Mutating a nanobody against a yeast BolA protein

The target is a BolA protein from Saccharomycetaceae: MRQPLIRNIIRMMSDSVPANKSIEGPIAKAISSKINGNFNELTKFEIYNDSYKHAGHHGMSESDNVTESHFRIELVTDEFKGIPLPKRHRIIFDLLSNEMDKIHALQIKARSQDEEARILAKSK

The starting binder is a nanobody (VHH) of 113 residues: EVQLVESGGGVVQPGGSLRLSCVASRIIFGISAMAWYRQTPGNQRDWLATIGILNSAKYADSVKGRFTVSRDNAKNTVYLQMNSLRPEDTALYYCRDNNYGYWGQGTLVTVSS

Predicted complex (target, then binder):
């Protein structure tokens, strides 16, 4: 019961889009543009700005970027078949090197369609 | 300096084959998806094929099954193998990099009997 209540609170928080949660900022747009432009068989792409979860942290006072500091991305493409996860992450970090210089953290979920289907089947 | 140079165009009979090359300069060297387009006079450039950074390929319906895109990253070169050519394939052919949006000067393909 506690997990559904927490998820309901998260849904309520997404009804307005403050700058530290928005994906309409320049860094989020650059990440999205590079991902969408460089993968042919991209069947899923999701991007989340998690900077709001880190608002008021002391470490961020040394950076001008308080609204686009923390991102998560999820990609699903069969282009990842046969490619080990560390190499998938290296490819994405290399592609996004300019954006990585401007943010504090990027979490990556990079899967093939088979891997995504197995995760979705387990979540039923 | 020019970043992309297409070559391999020429005159070929209907049903024939031709292979185009696109050499990317060292200035834009890196992992980038590369695409082929073509243009006839008075028209916008039509997308034909894209090869992704992991060597997957995607094609426009008009060329699917007849054209094959490939790449050789050691040579900074992308290829377009064109088979079963038709008169309507007559066009100026361009390559494009998807990260920076550079275009080559194009190479002319003429398909005529």
């Amino acid at each position: 019961m506690r997990q559904p209540l927490i998820r309901n609170i998260i849904r309520m928080m997404s009804d307005s889009v403050p700058a530290n949660k928005s994906i309409e900022g320049p860094i989020a747009k650059a990440i999205s543009s590079k991902i969408n432009g460089n993968f042919n068989e991209l069947t899923k792409f999701e991007i989340y700005n998690d900077s709001y979860k880190h608002a008021g942290h002391h470490g961020m006072s040394e950076s001008d970027n308080v609204t686009e500091s923390h991102f998560r991305i999820e990609l699903v493409t069969d282009e990842f078949k046969g490619i080990p996860l560390p190499k998938r992450h290296r490819i994405i970090f290399d592609l996004l090197s300019n954006e990585m210089d401007k943010i504090h953290a990027l979490q990556i979920k990079a899967r093939s369609q088979d891997e995504e289907a197995r995760i979705l089947a387990k979540s039923k | 300096e020019v970043q992309l140079v297409e070559s391999g165009g020429g005159v070929v009979q209907p049903g024939g084959s031709l292979r185009l090359s696109c050499v990317a300069s060292r200035i834009i060297f890196g992992i980038s998806a590369m695409a082929w387009y073509r243009q006839t006079p008075g028209n916008q450039r039509d997308w034909l094929a894209t090869i992704g950074i992991l060597n997957s390929a995607k094609y426009a319906d008009s060329v699917k099954g007849r054209f094959t895109v490939s790449r050789d990253n050691a040579k900074n070169t992308v290829y377009l193998q064109m088979n079963s050519l038709r008169p309507e394939d007559t066009a100026l052919y361009y390559c494009r990099d998807n990260n920076y949006g550079y275009w080559g000067q194009g190479t002319l393909v003429t398909v005529s009997s």

The target site combines helical residues (including K34, G37, N38, E79, F80, I91, D94 and L95) with loop residues (F39, N40, E41 and I83). The binder's CDR1 loop meets target N38, CDR2 lies across N40 and a hydrophobic patch around I91, and CDR3 reaches G37. Numbering runs sequentially along each chain and follows no antibody scheme.

All structures and binding changes here are computed, and none is confirmed by measurement. Each step mutates the best design so far, called the parent, and its mutations carry forward only if the variant improves on that parent.

1. Binder S32 in CDR1 grazes target N38, while S56 in CDR2 hydrogen-bonds to target N40 and E79. Is it true that S32R with S56N is predicted to weaken binding? Prediction: No, binding is comparable, and the parent stays. N56 keeps hydrogen bonds to both partners, and R32 only brushes target N38, D94 and L95. Binder I53 gains contact with target L95. One small polar residue seems able to replace another at 56.

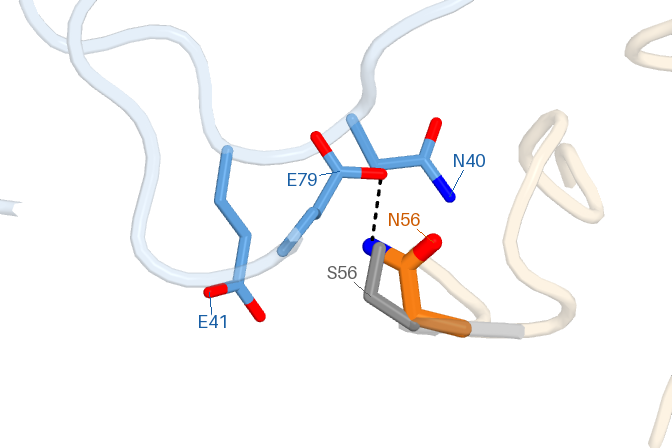
S56N beside target N40, E41 and E79, with the old side chain gray, the new one orange and target residues blue. Only one of the repeated predictions is pictured each time, with dashes for its possible hydrogen bonds; a bond that most other predictions lack is treated as absent in the text.

2. Binder T50 in CDR2 makes a backbone hydrogen bond with target N40. What is the verdict on T50E? Prediction: Detrimental. The variant has no reliably modelled position on the target, so its contacts are unknown. A longer, charged side chain may be hard to accommodate so near N40.

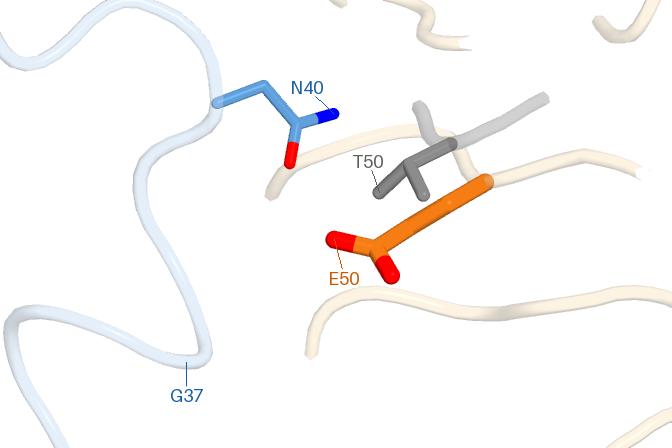
T50E with target G37 and N40.

3. Binder F29 in CDR1 has no lasting target contact, and A57 in CDR2 only brushes target N40. Would you expect F29Y with A57T to help the binder engage? Prediction: Yes, it should help, and this variant becomes the parent. Y29 still finds no steady partner and T57 remains at the fringe of N40. The contacts do not explain the gain, and neither mutation can be credited alone.

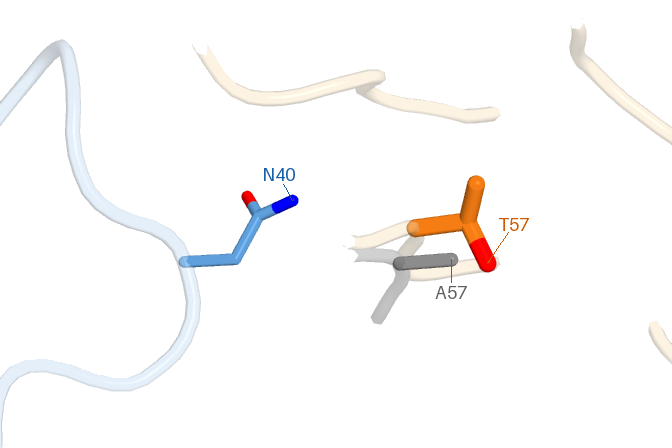
A57T beside target N40.

4. In CDR3, binder N98 hydrogen-bonds to the backbone of target G37, and Y100 grazes the target's own N98. Is the variant with N98S and Y100R expected to bind more poorly than the parent? Prediction: No, about equally, so neither mutation is kept. S98 loses the hydrogen bond and R100 has no steady contact. Meanwhile binder I53 gains a backbone bond with target N38 and contact with L95, and binder L54 meets target F39, which may compensate.

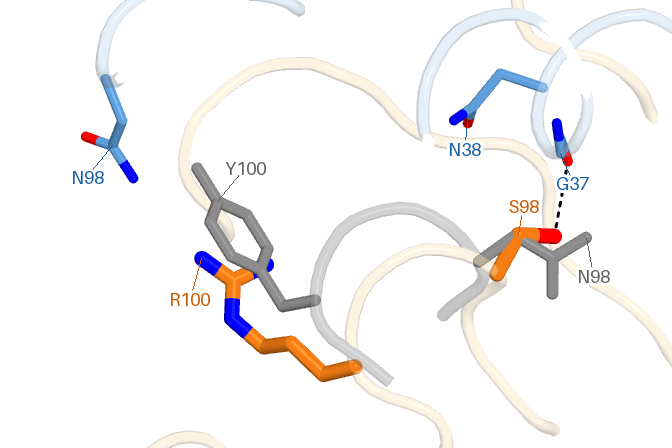
Binder mutations N98S and Y100R with target G37, N38 and N98.

5. In CDR2, binder I51 skims target N40, G52 skims N38 and N40, and L54 nestles against E79, F80, I83 and I91. What is the verdict on I51L, G52E and L54W together? Prediction: Strongly detrimental. No dependable binding arrangement emerges. Tryptophan may be too large for leucine's niche, and glutamate adds bulk and charge where glycine has no side chain, but their effects cannot be separated.

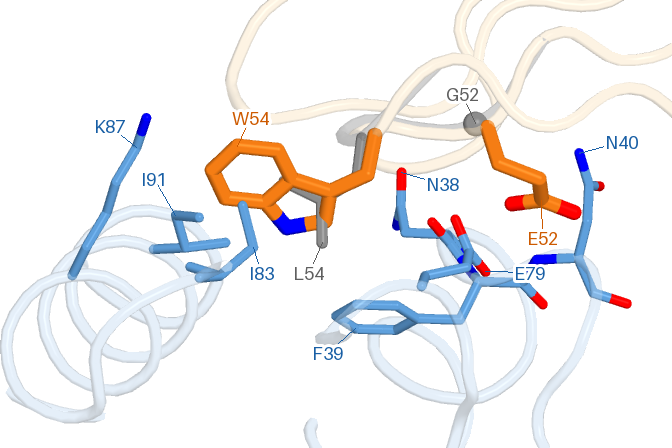
L54W and G52E overlaid on the parent's pose, with target residues including N38, N40, E79, I83 and I91.

6. Binder T50 has its backbone bond with target N40, and nearby G52 lightly touches N38 and N40. Should T50N with G52Q help engagement? Prediction: No, it should hinder it. The binder's placement becomes uncertain. Glutamine may crowd the space that glycine leaves or alter the shape of CDR2, although this pair alone cannot assign the blame.

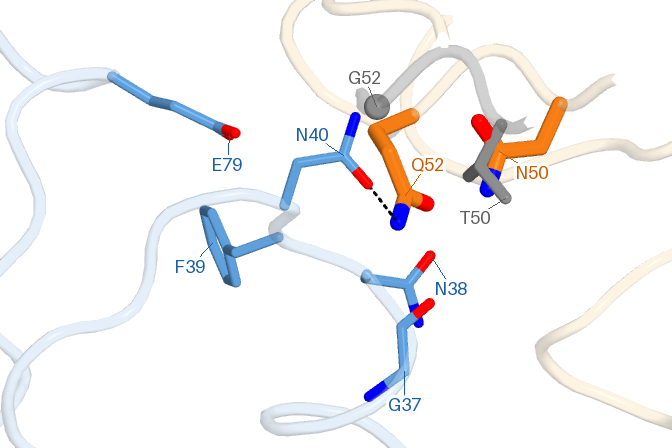
G52Q and T50N with target G37, N38, F39, N40 and E79.

7. Binder T50 and T57 both meet target N40, the first through a backbone bond and the second only faintly. Is it true that T50N with T57L lowers predicted binding? Prediction: No, binding is similar, and the parent stands. N50 hydrogen-bonds to N40, L57 stays peripheral, and binder I53 adds a backbone bond with target N38 and contact with L95. Asparagine appears acceptable at 50, which makes G52Q the likelier problem in step 6.

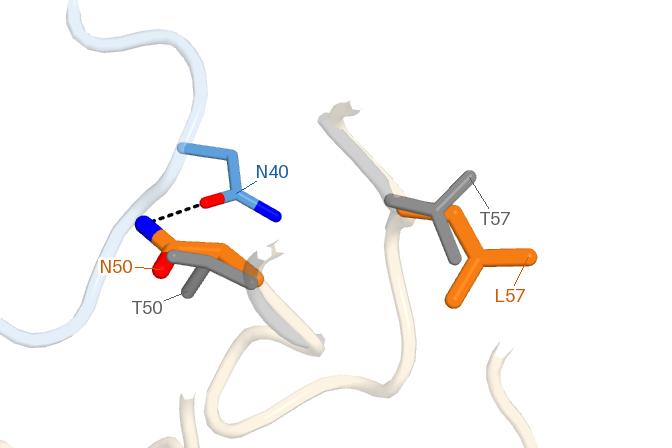
T50N and T57L around target N40.

8. Binder L54 rests against target E79, F80, I83 and I91, and N99 in CDR3 against target K34 and L95. What is the verdict on L54R with N99G? Prediction: Highly detrimental. The complex cannot be modelled with confidence. Arginine would bring charge to a mostly oily patch, and glycine would remove a contacting side chain, so either could contribute.

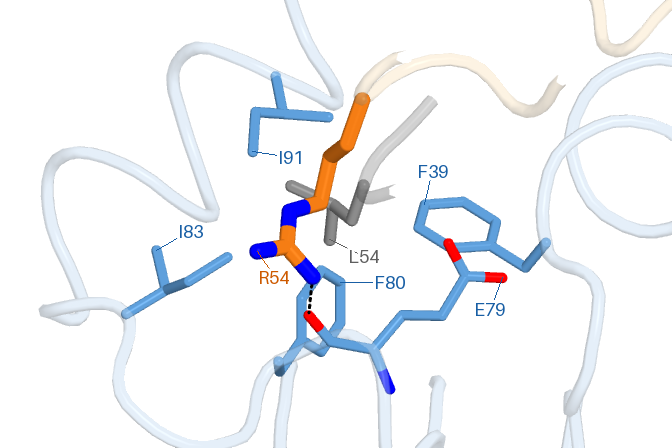
L54R with target F39, E79, F80, I83 and I91.

9. Binder S56 hydrogen-bonds to target N40 and E79, while N99 leans on target K34 and L95. Would you expect S56G with N99E to help? Prediction: No, it should hinder engagement severely. No trustworthy pose remains. Losing the serine hydroxyl plausibly breaks polar links, and glutamate may sit poorly beside L95 despite the nearby lysine.

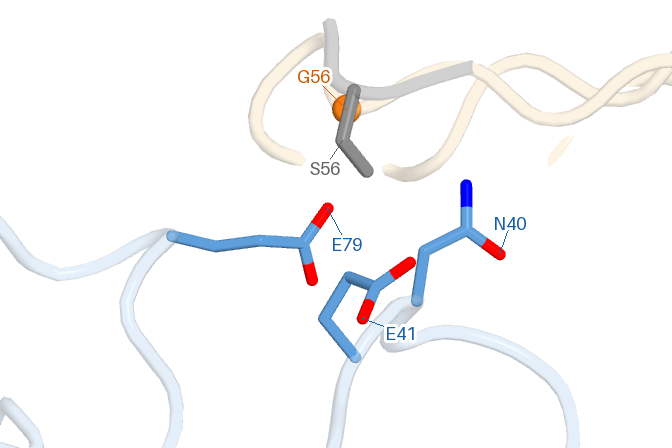
S56G beside target N40, E41 and E79.

10. Binder S32 in CDR1 makes only glancing contact with target N38. Is the S32P variant expected to bind more poorly than the parent? Prediction: No, it should bind far more strongly, and it becomes the parent. P32 itself merely brushes target N38 and L95, but binder Y29 now settles against target D94 and S97, and binder I53 forms a backbone-to-backbone hydrogen bond with N38. Proline restricts the backbone, so it may hold CDR1 in a shape that presents its neighbors well.

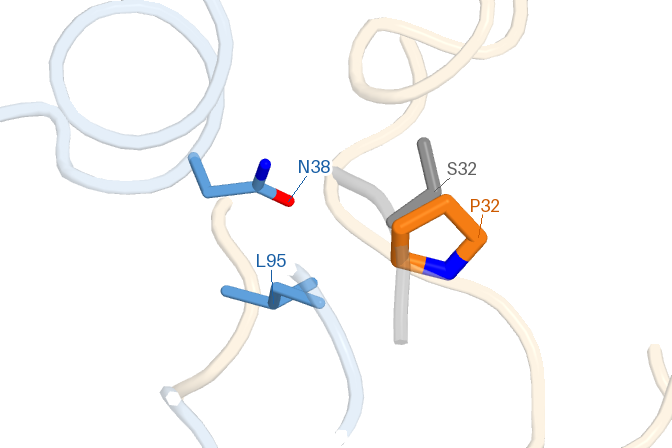
S32P with target N38 and L95.

11. Binder A33 in CDR1 sits against target N38 and bonds to it through the backbone, while S56 links target N40 and E79. What is the verdict on A33L with S56T? Prediction: Very detrimental. The variant finds no convincing placement. Leucine may push CDR1 away from N38, and threonine's extra methyl group could disturb the hydrogen bonds at 56.

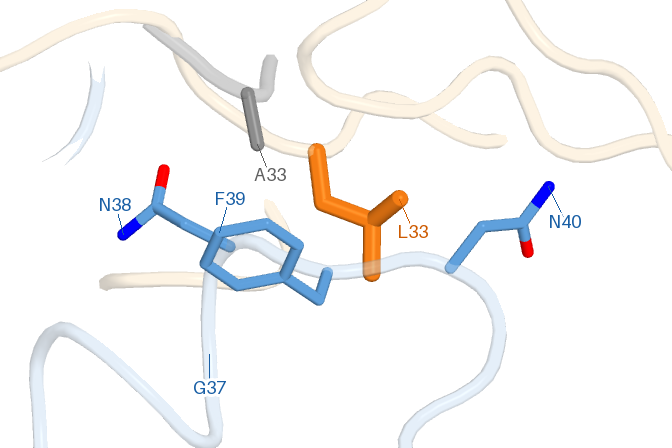
A33L with target G37, N38, F39 and N40.

12. In the current parent, binder Y100 in CDR3 lies against target K34. Should Y100N help the binder engage? Prediction: No, it should hinder engagement. N100 only skims target K34 and N98, although binder I53 gains contact with target L95. In this parent, the aromatic ring probably gives the lysine's long chain a useful surface that asparagine cannot supply.

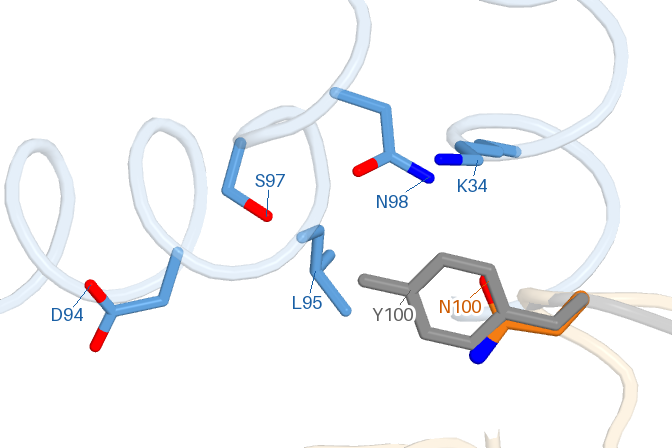
Y100N with target K34, D94, L95, S97 and N98.

13. Binder L54 now contacts target E79, F80 and I91, and binder N98 rests on target G37 and bonds to its backbone. Is it true that L54R with N98Q weakens predicted binding? Prediction: Yes, by a wide margin. No reliable contacts can be read. Both variants carrying L54R fare very poorly, which suggests that the patch disfavors arginine, though the longer glutamine could also misplace the bond to G37.

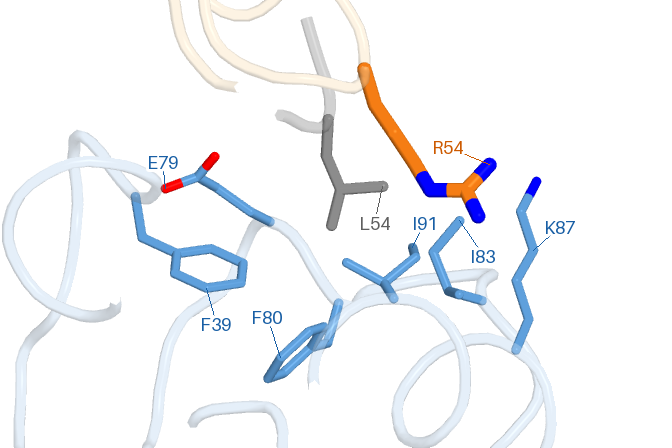
L54R overlaid on the parent's pose, with target F39, E79, F80, I83, K87 and I91.

14. Binder A33 abuts target N38, S56 bonds to target N40 and E79, and T57 grazes N40. What is the verdict on A33F, S56A and T57I together? Prediction: Strongly detrimental. The binding geometry is left unresolved. As in step 11, a large residue at 33 accompanies a change at 56, so crowding and lost hydrogen bonds are both plausible causes.

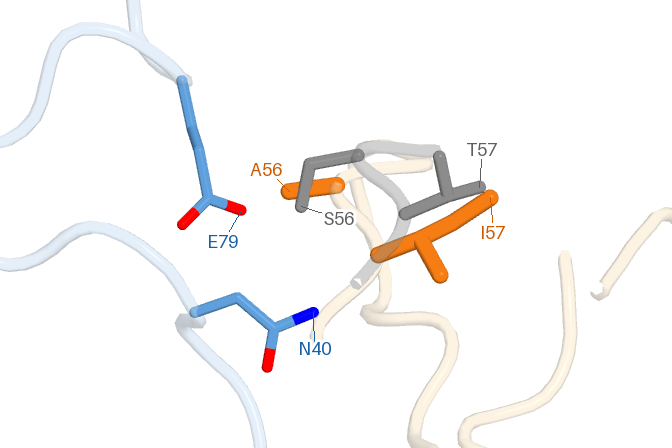
S56A and T57I beside target N40 and E79.

15. In CDR1, binder Y29 lies along target D94 and S97, P32 brushes N38 and L95, and A33 bonds to N38 through its backbone. Would you expect Y29L, P32D and A33E to help? Prediction: No, they should greatly hinder engagement. No well-defined complex results. The loop loses its aromatic ring and the favorable proline while gaining negative charges that target D94 might repel, and any of these could matter.

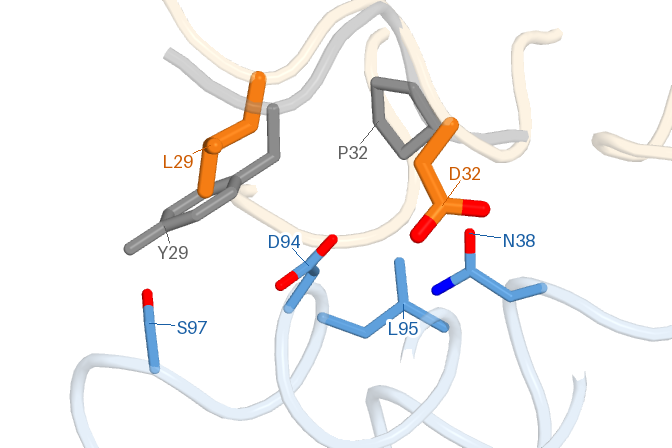
Y29L and P32D overlaid on the parent's pose, with target N38, D94, L95 and S97.

16. Binder N98 touches target G37 and hydrogen-bonds to its backbone. Is the N98T variant expected to bind more poorly than the parent? Prediction: Yes, it is. T98 only grazes target G37 and N38. Binder N99 loses its hold on target L95, and Y29 its contact with target S97, although binder L54 and S56 gain contacts. The short, branched threonine may unsettle CDR3. The missing G37 bond is probably not the whole explanation, since step 4 tolerates its loss.

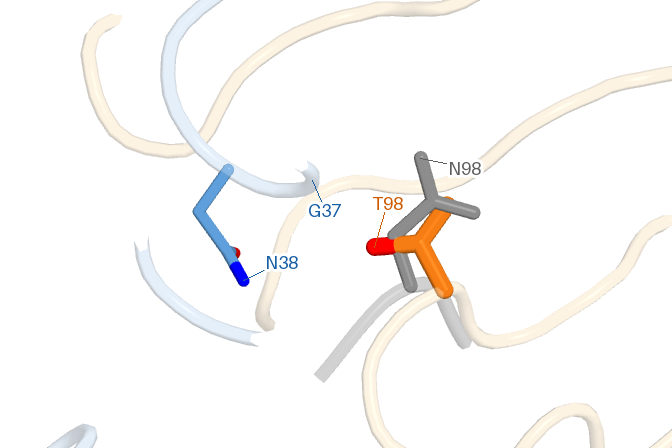
Binder mutation N98T with target G37 and N38.

17. Binder A33 both presses against target N38 and makes a backbone hydrogen bond to it. What is the verdict on A33G? Prediction: Neutral, so the parent is unchanged. G33 gives up the packing but keeps the bond. Binder L54 trades target I91 for F39 and I83, and S56 adds contact with target N40. The backbone at 33 seems to matter more than the methyl group.

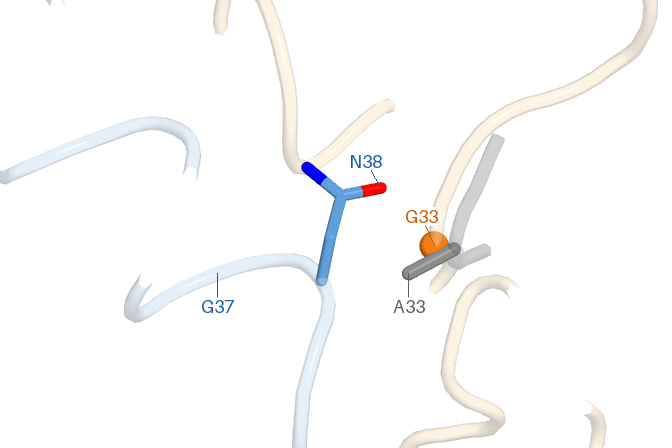
A33G with target G37 and N38.

18. Binder A33 and I53 both make backbone bonds with target N38, I53 also rests against N38, F39 and I91, and Y100 lies on target K34. Should A33G, I53V and Y100N together help engagement? Prediction: Yes, they should, and all three are kept. G33 and V53 retain the backbone bonds, V53 adds target L95 to its contacts, and binder L54 gains target F39. N100 only skims target K34 and N98. Since A33G alone is neutral and Y100N alone is detrimental, the smaller valine may let CDR2 seat better, but I53V is never tested alone and the gain may depend on the combination.

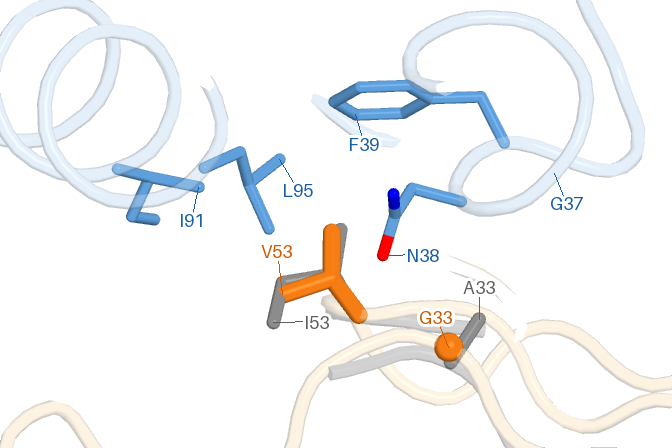
I53V and A33G with target G37, N38, F39, I91 and L95.

The best design overall carries F29Y, S32P, A33G, I53V, A57T and Y100N. It is predicted to bind far better than the starting nanobody, and its interface is modelled with confidence.

Its sequence is: EVQLVESGGGVVQPGGSLRLSCVASRIIYGIPGMAWYRQTPGNQRDWLATIGVLNSTKYADSVKGRFTVSRDNAKNTVYLQMNSLRPEDTALYYCRDNNNGYWGQGTLVTVSS

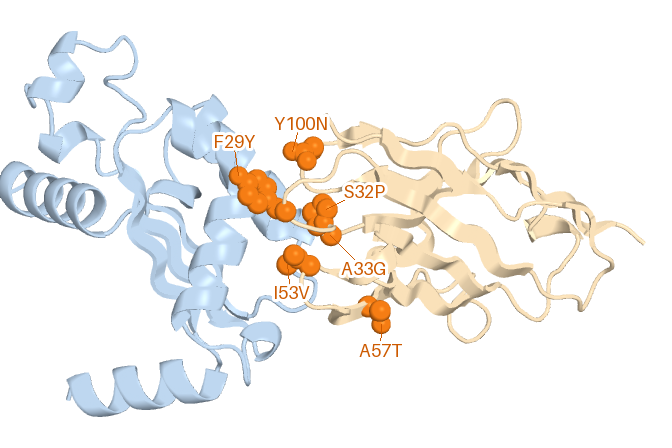
The final complex, with the target pale blue, the binder pale orange and side chains that differ from the start as orange spheres.

What does this target want from a binder? The predictions favor moderately sized aliphatic side chains in CDR2, with binder V53 against target N38, F39, I91 and L95, and L54 against F39, E79, F80, I83 and I91. Around this core they favor backbone bonds and compact, uncharged polar groups. Binder G33 and V53 bond to target N38, T50 to N40, and S56 to N40 and E79, with asparagine tolerated at 50 or 56. In CDR3, binder N98 bonds to the backbone of target G37, and N99 to target N38 and the backbone of L95.

In CDR1, the predictions favor proline at 32, the clearest single gain, and alanine or glycine at 33, with Y29 resting on target D94. The value of tyrosine at binder position 100 appears to depend on the other mutations present.

The predictions disfavor T50E and N98T, each tested alone. On the weaker evidence of combined mutations, they also argue against larger side chains at binder positions 33 and 52, arginine or tryptophan at 54, glycine, alanine or threonine at 56, and glycine or glutamate at 99.